# Editing a minibinder against a Ranunculaceae helical protein

A tryptophan, with its broad indole ring, marks one end of this binding site. From there the surface runs along a helix, past a glutamate and a phenylalanine, to a loop containing glycine and proline. The target is a bifunctional inhibitor/plant lipid transfer protein/seed storage helical domain-containing protein from Ranunculaceae, possibly just one domain of it.

Target sequence: MAMVAIAMVGFFISNNQVLGQPGCSGDFGLLVEPCWNFVSKQGPMVRPSQECCSSVRSVNVGCVCKYMTDKDERVLSMQKIVYVAGFCGRPLAHGSRCGSYRVP

Starting binder: MEKIKIIAELLFGRAKRLAARARKEGVYEESIEKIEKLRQAIKRMMANGQYDEEEAEVLSEYDKKFHNLAEKLAKEA

Predicted complex (target, then binder):
Amino acid sequence: MAMVAIAMVGFFISNNQVLGQPGCSGDFGLLVEPCWNFVSKQGPMVRPSQECCSSVRSVNVGCVCKYMTDKDERVLSMQKIVYVAGFCGRPLAHGSRCGSYRVP
Amino acid sequence: MEKIKIIAELLFGRAKRLAARARKEGVYEESIEKIEKLRQAIKRMMANGQYDEEEAEVLSEYDKKFHNLAEKLAKEA
């Protein structure tokens, strides 16, 4: 009976990300919808709104980046996503990738 | 109109892949949860109220597609 309570909190955050499952598949919409004007290929690179940044801080952008498809990259700028993540206080690691784009 | 269709297609494309994974791996509850989370983006756009009648119809069509997909998976589970 006591076995359930002790380990679950500590493992929850780490193990979901490490196992490589698409655990962030549901987060795609939370990132893209409020941030569309700042991450779509159309238009200039501009500073994201507070609403977009609030969503960025609530999702695992690095995980969303891992599962970007070719179809996504045709309409979303990976460079803008990386810029937005950094601006919103969730910078992606140097040398990591967002889709086919390498984070400088 | 292009923004709405592009976003909805990307979202539903992911929902279909989650459904395929559910059927292949037996992870129905997990996949349904993620599909509903993707659907929330559609619902937020519908609630925005800034869209004309044609755009609202497209969003409603996708909301129905999400509902039907999740309902099918729940019956299969």

The binder has 77 residues and meets the target with its first two helices. All structures and outcomes here come from computed predictions of the interface, not from measurements. Each variant is made from the working design, the best so far, and compared with it. Edits always refer to binder residues.

## Ile6Ser + Lys34Glu + Ala41Ser

With Ile6Ser + Lys34Glu + Ala41Ser, the modelled interface improves. On binder helix 2, Lys34 touches target Pro22 and Gly23; Glu34 instead hydrogen-bonds to target Ser25 and the backbone of Cys24 and Ser25. A helix begins here, and its free amides plausibly suit a carboxylate.

Binder Ser41 trades alanine's contact with target Gly29 for a hydrogen bond to Glu33. On helix 1, Ser6 keeps target Trp36 but gives up Val75. No edit can be credited alone, and all three enter the working design.

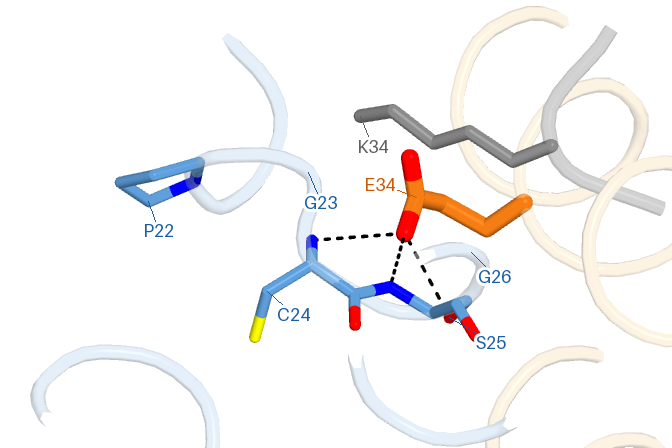
Lys34Glu beside target Pro22 to Gly26, with the old side chain gray, the new one orange and target residues blue. Here and below, any dashes link polar atoms that lie close in one sampled model; the text counts only contacts that most of the models share.

## Glu25Ser + Val27Ala + Glu34Arg

Predicted affinity decreases with Glu25Ser + Val27Ala + Glu34Arg. Binder positions 25 and 27 have little contact to lose. Arg34 retains only target Gly23, dropping the hydrogen bonds to Cys24 and Ser25. Arginine's side chain cannot accept bonds from backbone amides, making it the likeliest cause.

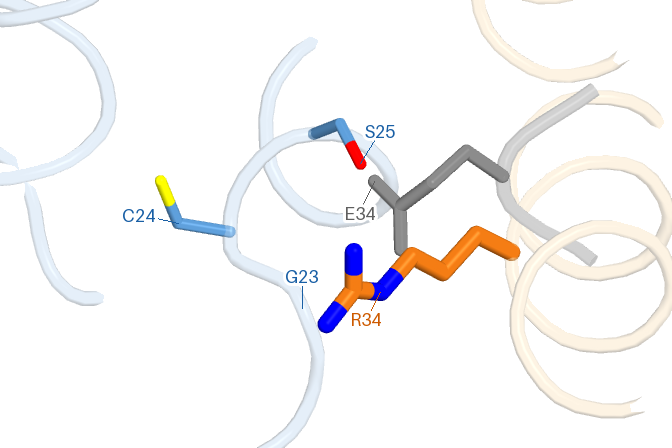
Glu34Arg near target Gly23, Cys24 and Ser25.

## Ser41Tyr

Ser41Tyr makes the modelled interface deteriorate sharply. The tyrosine lies against target Gly29 and hydrogen-bonds to the backbone of Gly26 and Leu30, but serine's bond to Glu33 disappears. Binder Glu34 and Arg44 also lose contacts, suggesting that the ring is too bulky for this close approach between helices.

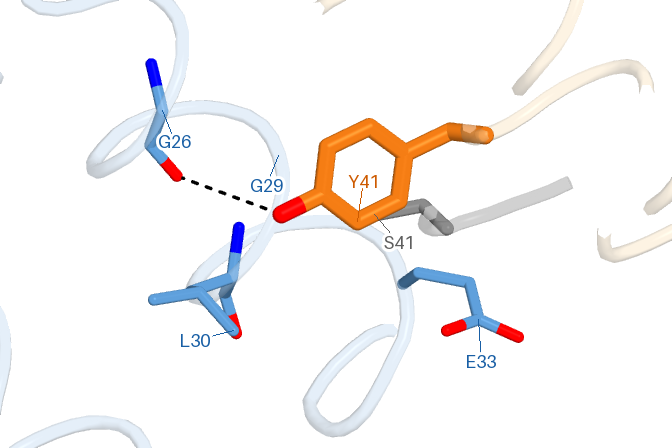
Ser41Tyr with target Gly26, Gly29, Leu30 and Glu33.

## Arg21Gln + Ser41Lys

The pair Arg21Gln + Ser41Lys decreases predicted affinity. On binder helix 1, Gln21 only grazes the target's Gln21, against which arginine rests. Binder Lys41 forms a salt bridge with target Glu33, while Arg44 loses its own bridge and its contact with Leu30. The lysine may simply displace an existing partner.

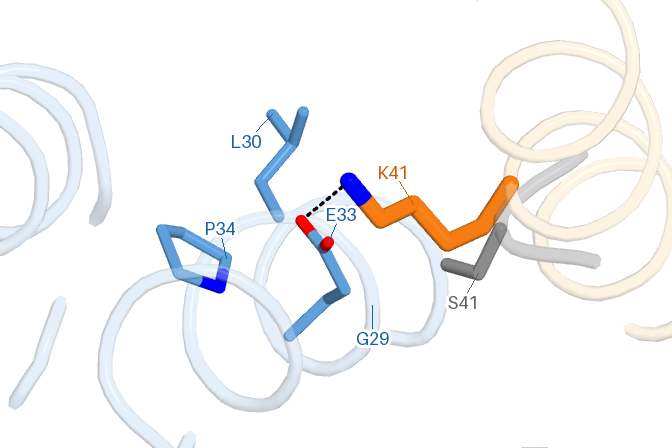
Ser41Lys among target Gly29, Leu30, Glu33 and Pro34.

## Lys3Asp + Glu30Gly + Arg44Ile

Under Lys3Asp + Glu30Gly + Arg44Ile, the modelled interface deteriorates. Binder Asp3 keeps lysine's contact with target Trp36 and adds a hydrogen bond. Ile44, however, loses arginine's hold on target Leu30 and Glu33. Gly30 gives up only a marginal contact, though glycine may also loosen helix 2.

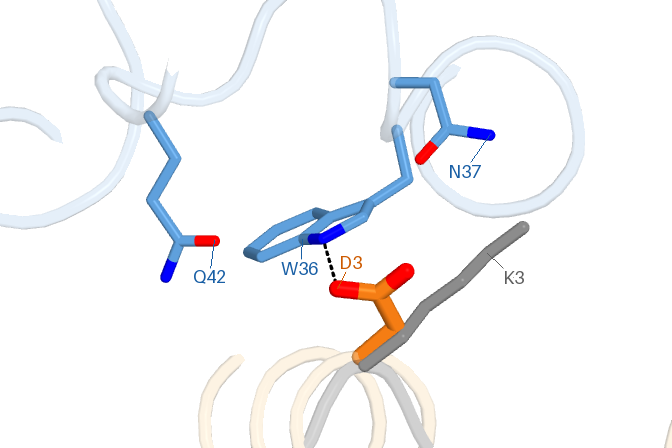
Lys3Asp near target Trp36, Asn37 and Gln42.

## Ile7Leu + Arg21His + Glu34Tyr

Ile7Leu + Arg21His + Glu34Tyr lowers predicted affinity. Binder Leu7 keeps target Val32 but exchanges Trp36 for Glu33, and His21 hardly reaches the target loop. Tyr34, like arginine earlier, touches only target Gly23. Losing glutamate's hydrogen bonds again is a plausible cause, though not an isolated one.

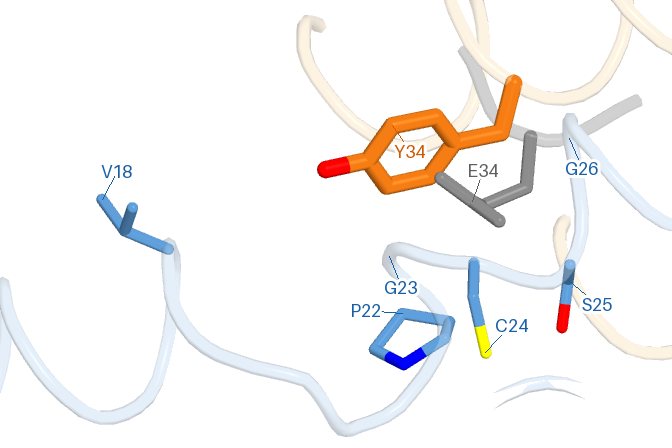
Glu34Tyr beside target Val18 and Pro22 to Gly26.

## Leu10Ala + Arg14Ile

Predicted affinity decreases steeply with Leu10Ala + Arg14Ile, both on binder helix 1. Leu10 contacts target Phe28, Val32, Asp72 and Leu76, whereas alanine reaches only Phe28. Binder Ile14 touches target Phe28 and Tyr67 but lacks arginine's salt bridge to Asp72 and hydrogen bond to the Tyr67 backbone. Either the hydrophobic or the polar loss could matter.

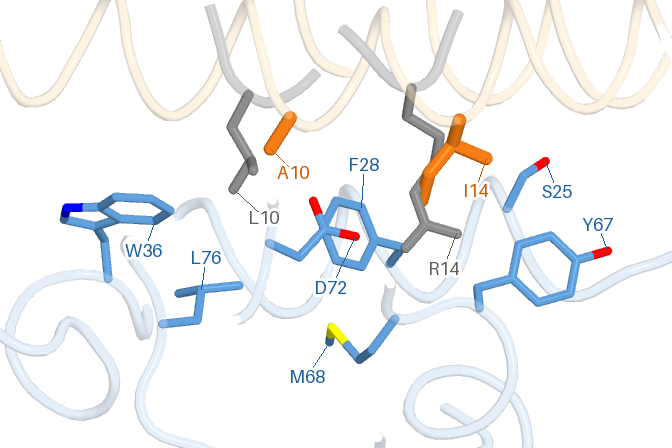
Leu10Ala + Arg14Ile with target residues including Phe28, Tyr67, Asp72 and Leu76.

## Arg21Phe

The single edit Arg21Phe increases predicted affinity. Where arginine rests only on the target's Gln21, phenylalanine covers Pro22 as well. Aromatic rings often pack well against proline, which probably explains the gain. Phe21 joins the working design.

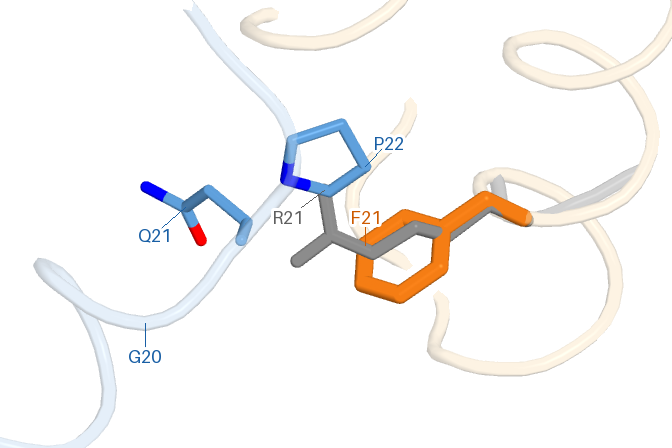
Arg21Phe against target Gly20, Gln21 and Pro22.

## Arg44Lys

With Arg44Lys, the modelled interface deteriorates markedly. Lysine keeps the salt bridge to target Glu33 and adds one to Glu51, but leaves Leu30. Binder Ser41 loses its bond to Glu33, and Arg17 its bonds to target Thr69 and Asp72. Charge alone appears insufficient: arginine's flat guanidinium group may help hold the surrounding geometry.

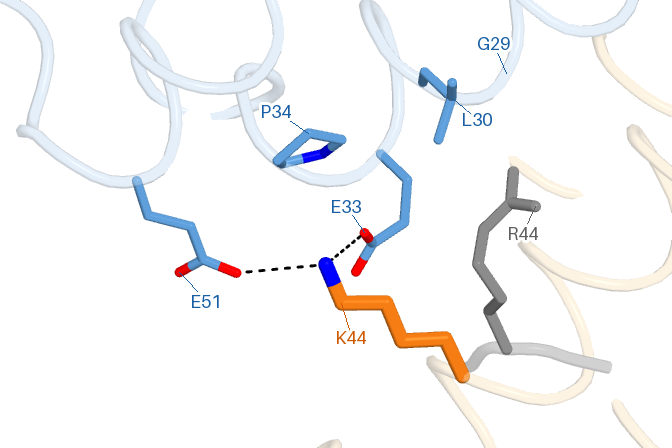
Arg44Lys with target Leu30, Glu33, Glu51 and their neighbours.

## Ser6Thr + Leu10Ala + Ser41Thr

Ser6Thr + Leu10Ala + Ser41Thr brings a large decrease in predicted affinity. Binder Thr6 adds target Val75 to its Trp36 contact, but Ala10 again reaches only Phe28. Binder Thr41 touches target Gly29 instead of bonding to Glu33, and Arg44's salt bridge goes too. Losses on both helices could contribute.

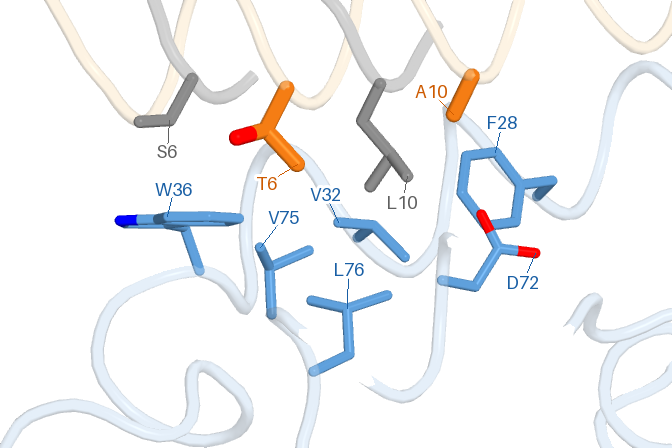
Leu10Ala and Ser6Thr facing target Phe28, Val32, Trp36, Asp72, Val75 and Leu76.

## Leu10Met

Leu10Met leaves predicted affinity essentially unchanged. Methionine keeps target Phe28, Val32 and Leu76, and exchanges Asp72 and Val75 for Trp36. A flexible hydrophobic chain of similar size seems to fill the space equally well. The working design keeps leucine.

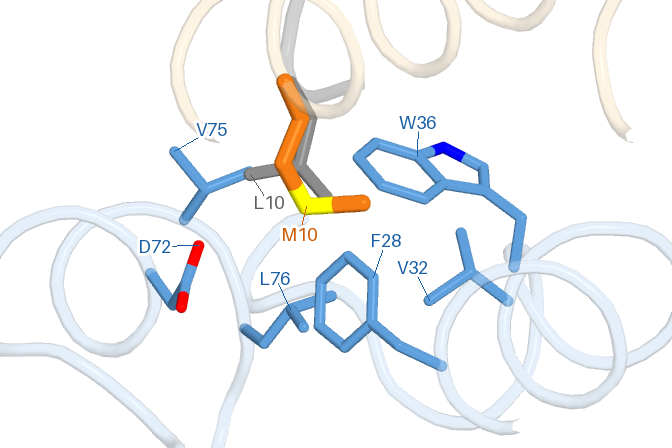
Leu10Met among target Phe28, Val32, Trp36, Leu76 and nearby residues.

## Leu10Lys

After Leu10Lys, the modelled interface deteriorates severely. The binder can no longer be placed with confidence, so lysine's contacts are unknown. A likely reason is the cost of burying a charge against target Phe28, Val32 and Leu76, where leucine sits.

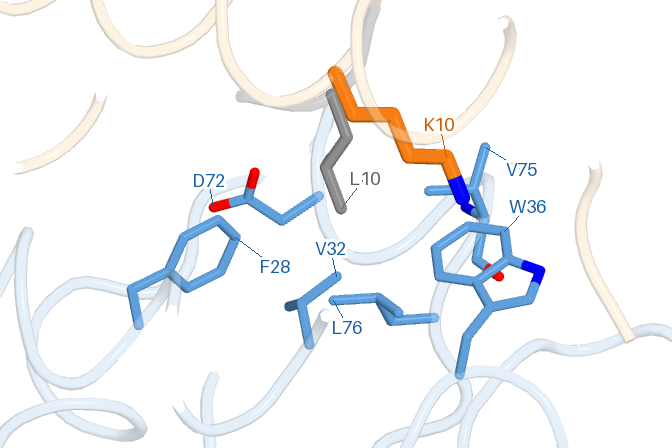
Leu10Lys laid onto the earlier design's pose, near target Phe28, Val32 and Leu76.

## Ile7Leu + Leu11Arg + Arg14Phe

Predicted affinity falls a long way with Ile7Leu + Leu11Arg + Arg14Phe. The original residues cover target Val32, Trp36 and Phe28 and bridge to Asp72. The binder now adopts a different pose, in which none of the replacements keeps a stable contact. Putting a charge beside Phe28 while removing Asp72's partner may undo this binding face.

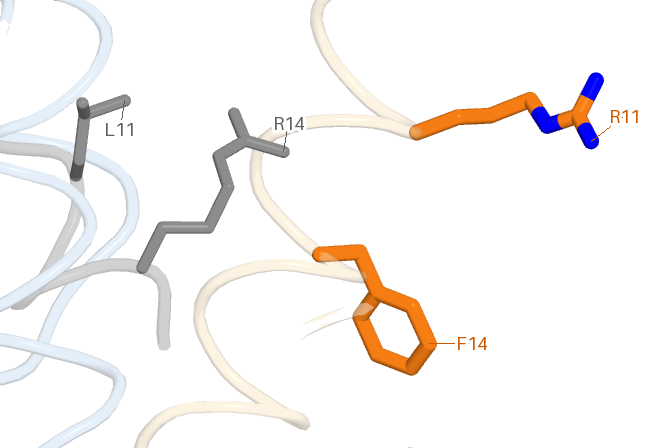
Arg14Phe and Leu11Arg, with the old binder laid onto the new pose and no target residue close enough to draw.

## Arg14Tyr

Arg14Tyr causes the modelled interface to deteriorate. Tyrosine still contacts target Phe28 and adds Ser25, but forfeits the Asp72 salt bridge and the bond to the Tyr67 backbone. This isolated edit suggests that packing cannot replace arginine's polar interactions, consistent with the isoleucine and phenylalanine variants.

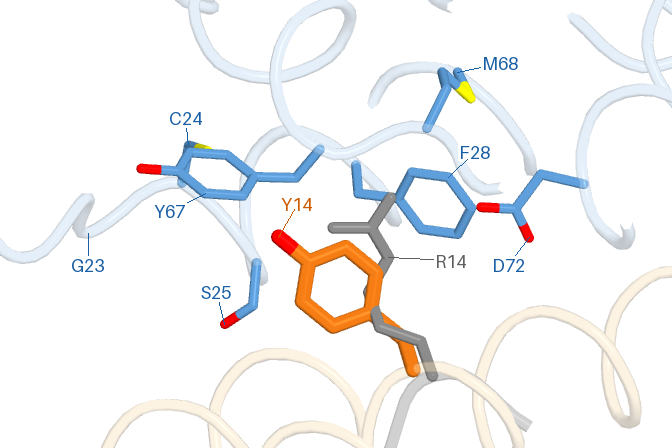
Arg14Tyr with target residues including Ser25, Phe28, Tyr67 and Asp72.

## Lys37Ala + Glu71Lys

With Lys37Ala + Glu71Lys, predicted affinity increases. On binder helix 2, Lys37 rests on target Ser25 and Gly26, which alanine only brushes, and binder Glu30 gains contact with target Pro22. Position 71, on helix 3, has no lasting target contact either way. The contacts do not clearly explain the gain, and both edits are carried forward.

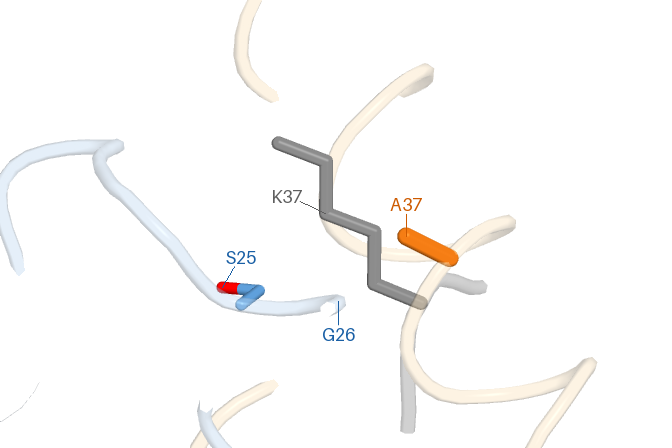
Lys37Ala opposite target Ser25 and Gly26.

## Glu34Lys

Restoring the starting residue through Glu34Lys decreases predicted affinity substantially. Glutamate by now hydrogen-bonds to target Ser25 and the backbone of Gly23, Cys24 and Ser25; lysine merely touches Gly23. Made alone, this edit supports the inference that the start of the target helix favors a carboxylate.

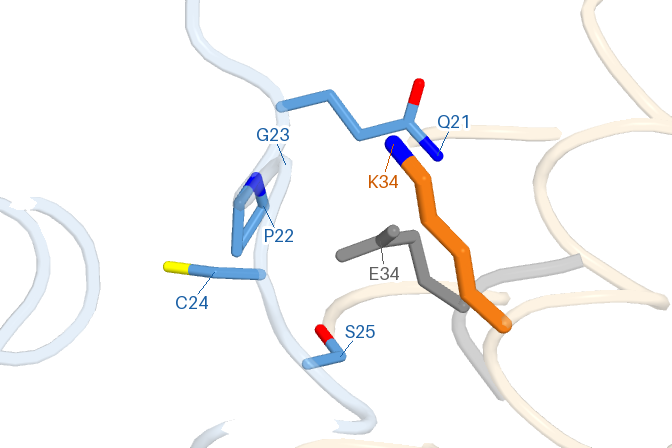
Glu34Lys beside target Gln21 to Ser25.

## Phe21Ile + Arg44Gln

The modelled interface deteriorates greatly under Phe21Ile + Arg44Gln. Binder Ile21 loses the ring's contacts with target Gly20, Gln21 and Pro22, so hydrophobicity alone seems insufficient to reach that loop. Neutral Gln44 drops the salt bridge to target Glu33 and scarcely touches Leu30, while binder Ser41 also releases Glu33. The two effects cannot be separated.

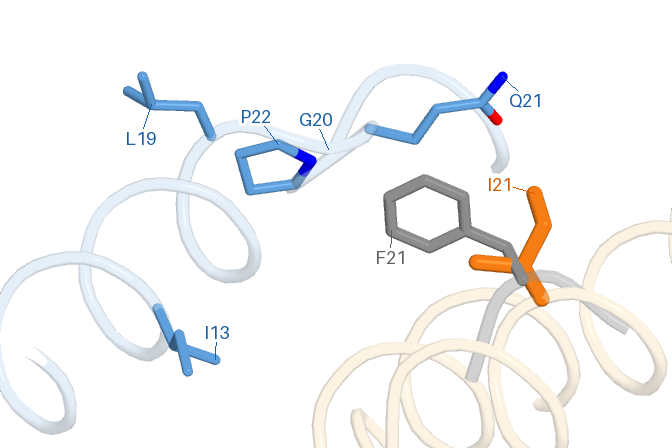
Phe21Ile near target Ile13 and Leu19 to Pro22.

## Lys3Phe + Phe21Arg + Ser41Lys

Lys3Phe + Phe21Arg + Ser41Lys produces a steep decrease in predicted affinity. Binder Phe3 contacts target Trp36, as lysine does, but Arg21 lets go of the loop that phenylalanine covers. Lys41 again bridges to target Glu33 while binder Arg44 loses Leu30. The changes at 21 and 41 are the likelier causes, given earlier variants.

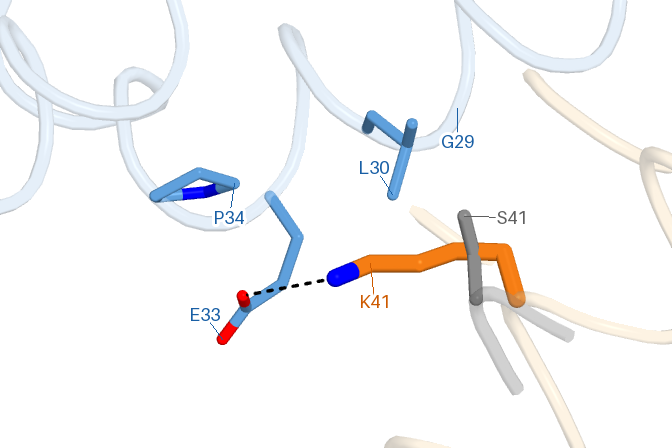
Ser41Lys beside target Gly29, Leu30, Glu33 and Pro34.

## The final design

The best design overall carries Ile6Ser + Arg21Phe + Lys34Glu + Lys37Ala + Ala41Ser + Glu71Lys. Its modelled interface is confidently placed and greatly improved over the start.

Final sequence: MEKIKSIAELLFGRAKRLAAFARKEGVYEESIEEIEALRQSIKRMMANGQYDEEEAEVLSEYDKKFHNLAKKLAKEA

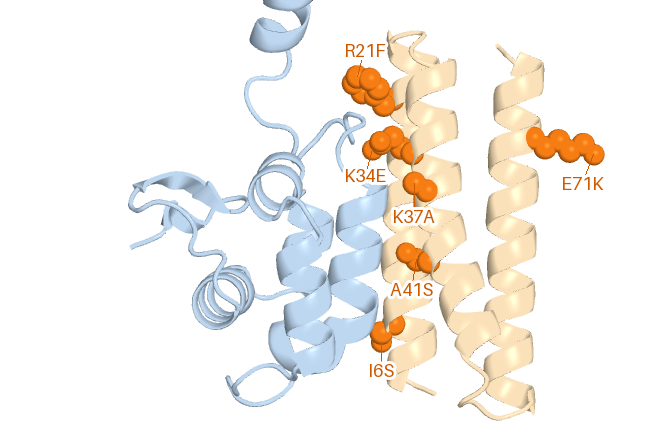
The final complex, with the target pale blue, the binder pale orange and side chains that differ from the start as orange spheres.

## What this target wants from a binder

On binder helix 1, the predictions favor leucine or methionine at position 10, against target Phe28, Val32 and Leu76. Ile7 and Leu11 extend this hydrophobic face, though neither is tested alone. Arg14, joined by Arg17, pairs with target Asp72, and phenylalanine at 21 covers the loop around target Pro22.

On helix 2, they favor glutamate at 34 for the target backbone from Gly23 to Ser25. Target Glu33 is best met by a small serine at 41 together with arginine at 44, which also rests on Leu30. Ser6, Ala37 and Lys71 arrive only with other edits, so their individual value is uncertain.

The predictions disfavor lysine and probably alanine at 10, loss of arginine at 14 or 44, a positive or aromatic residue at 34, and bulk at 41. In these models, a new salt bridge or hydrogen bond is a poor trade when neighbouring residues lose their own contacts.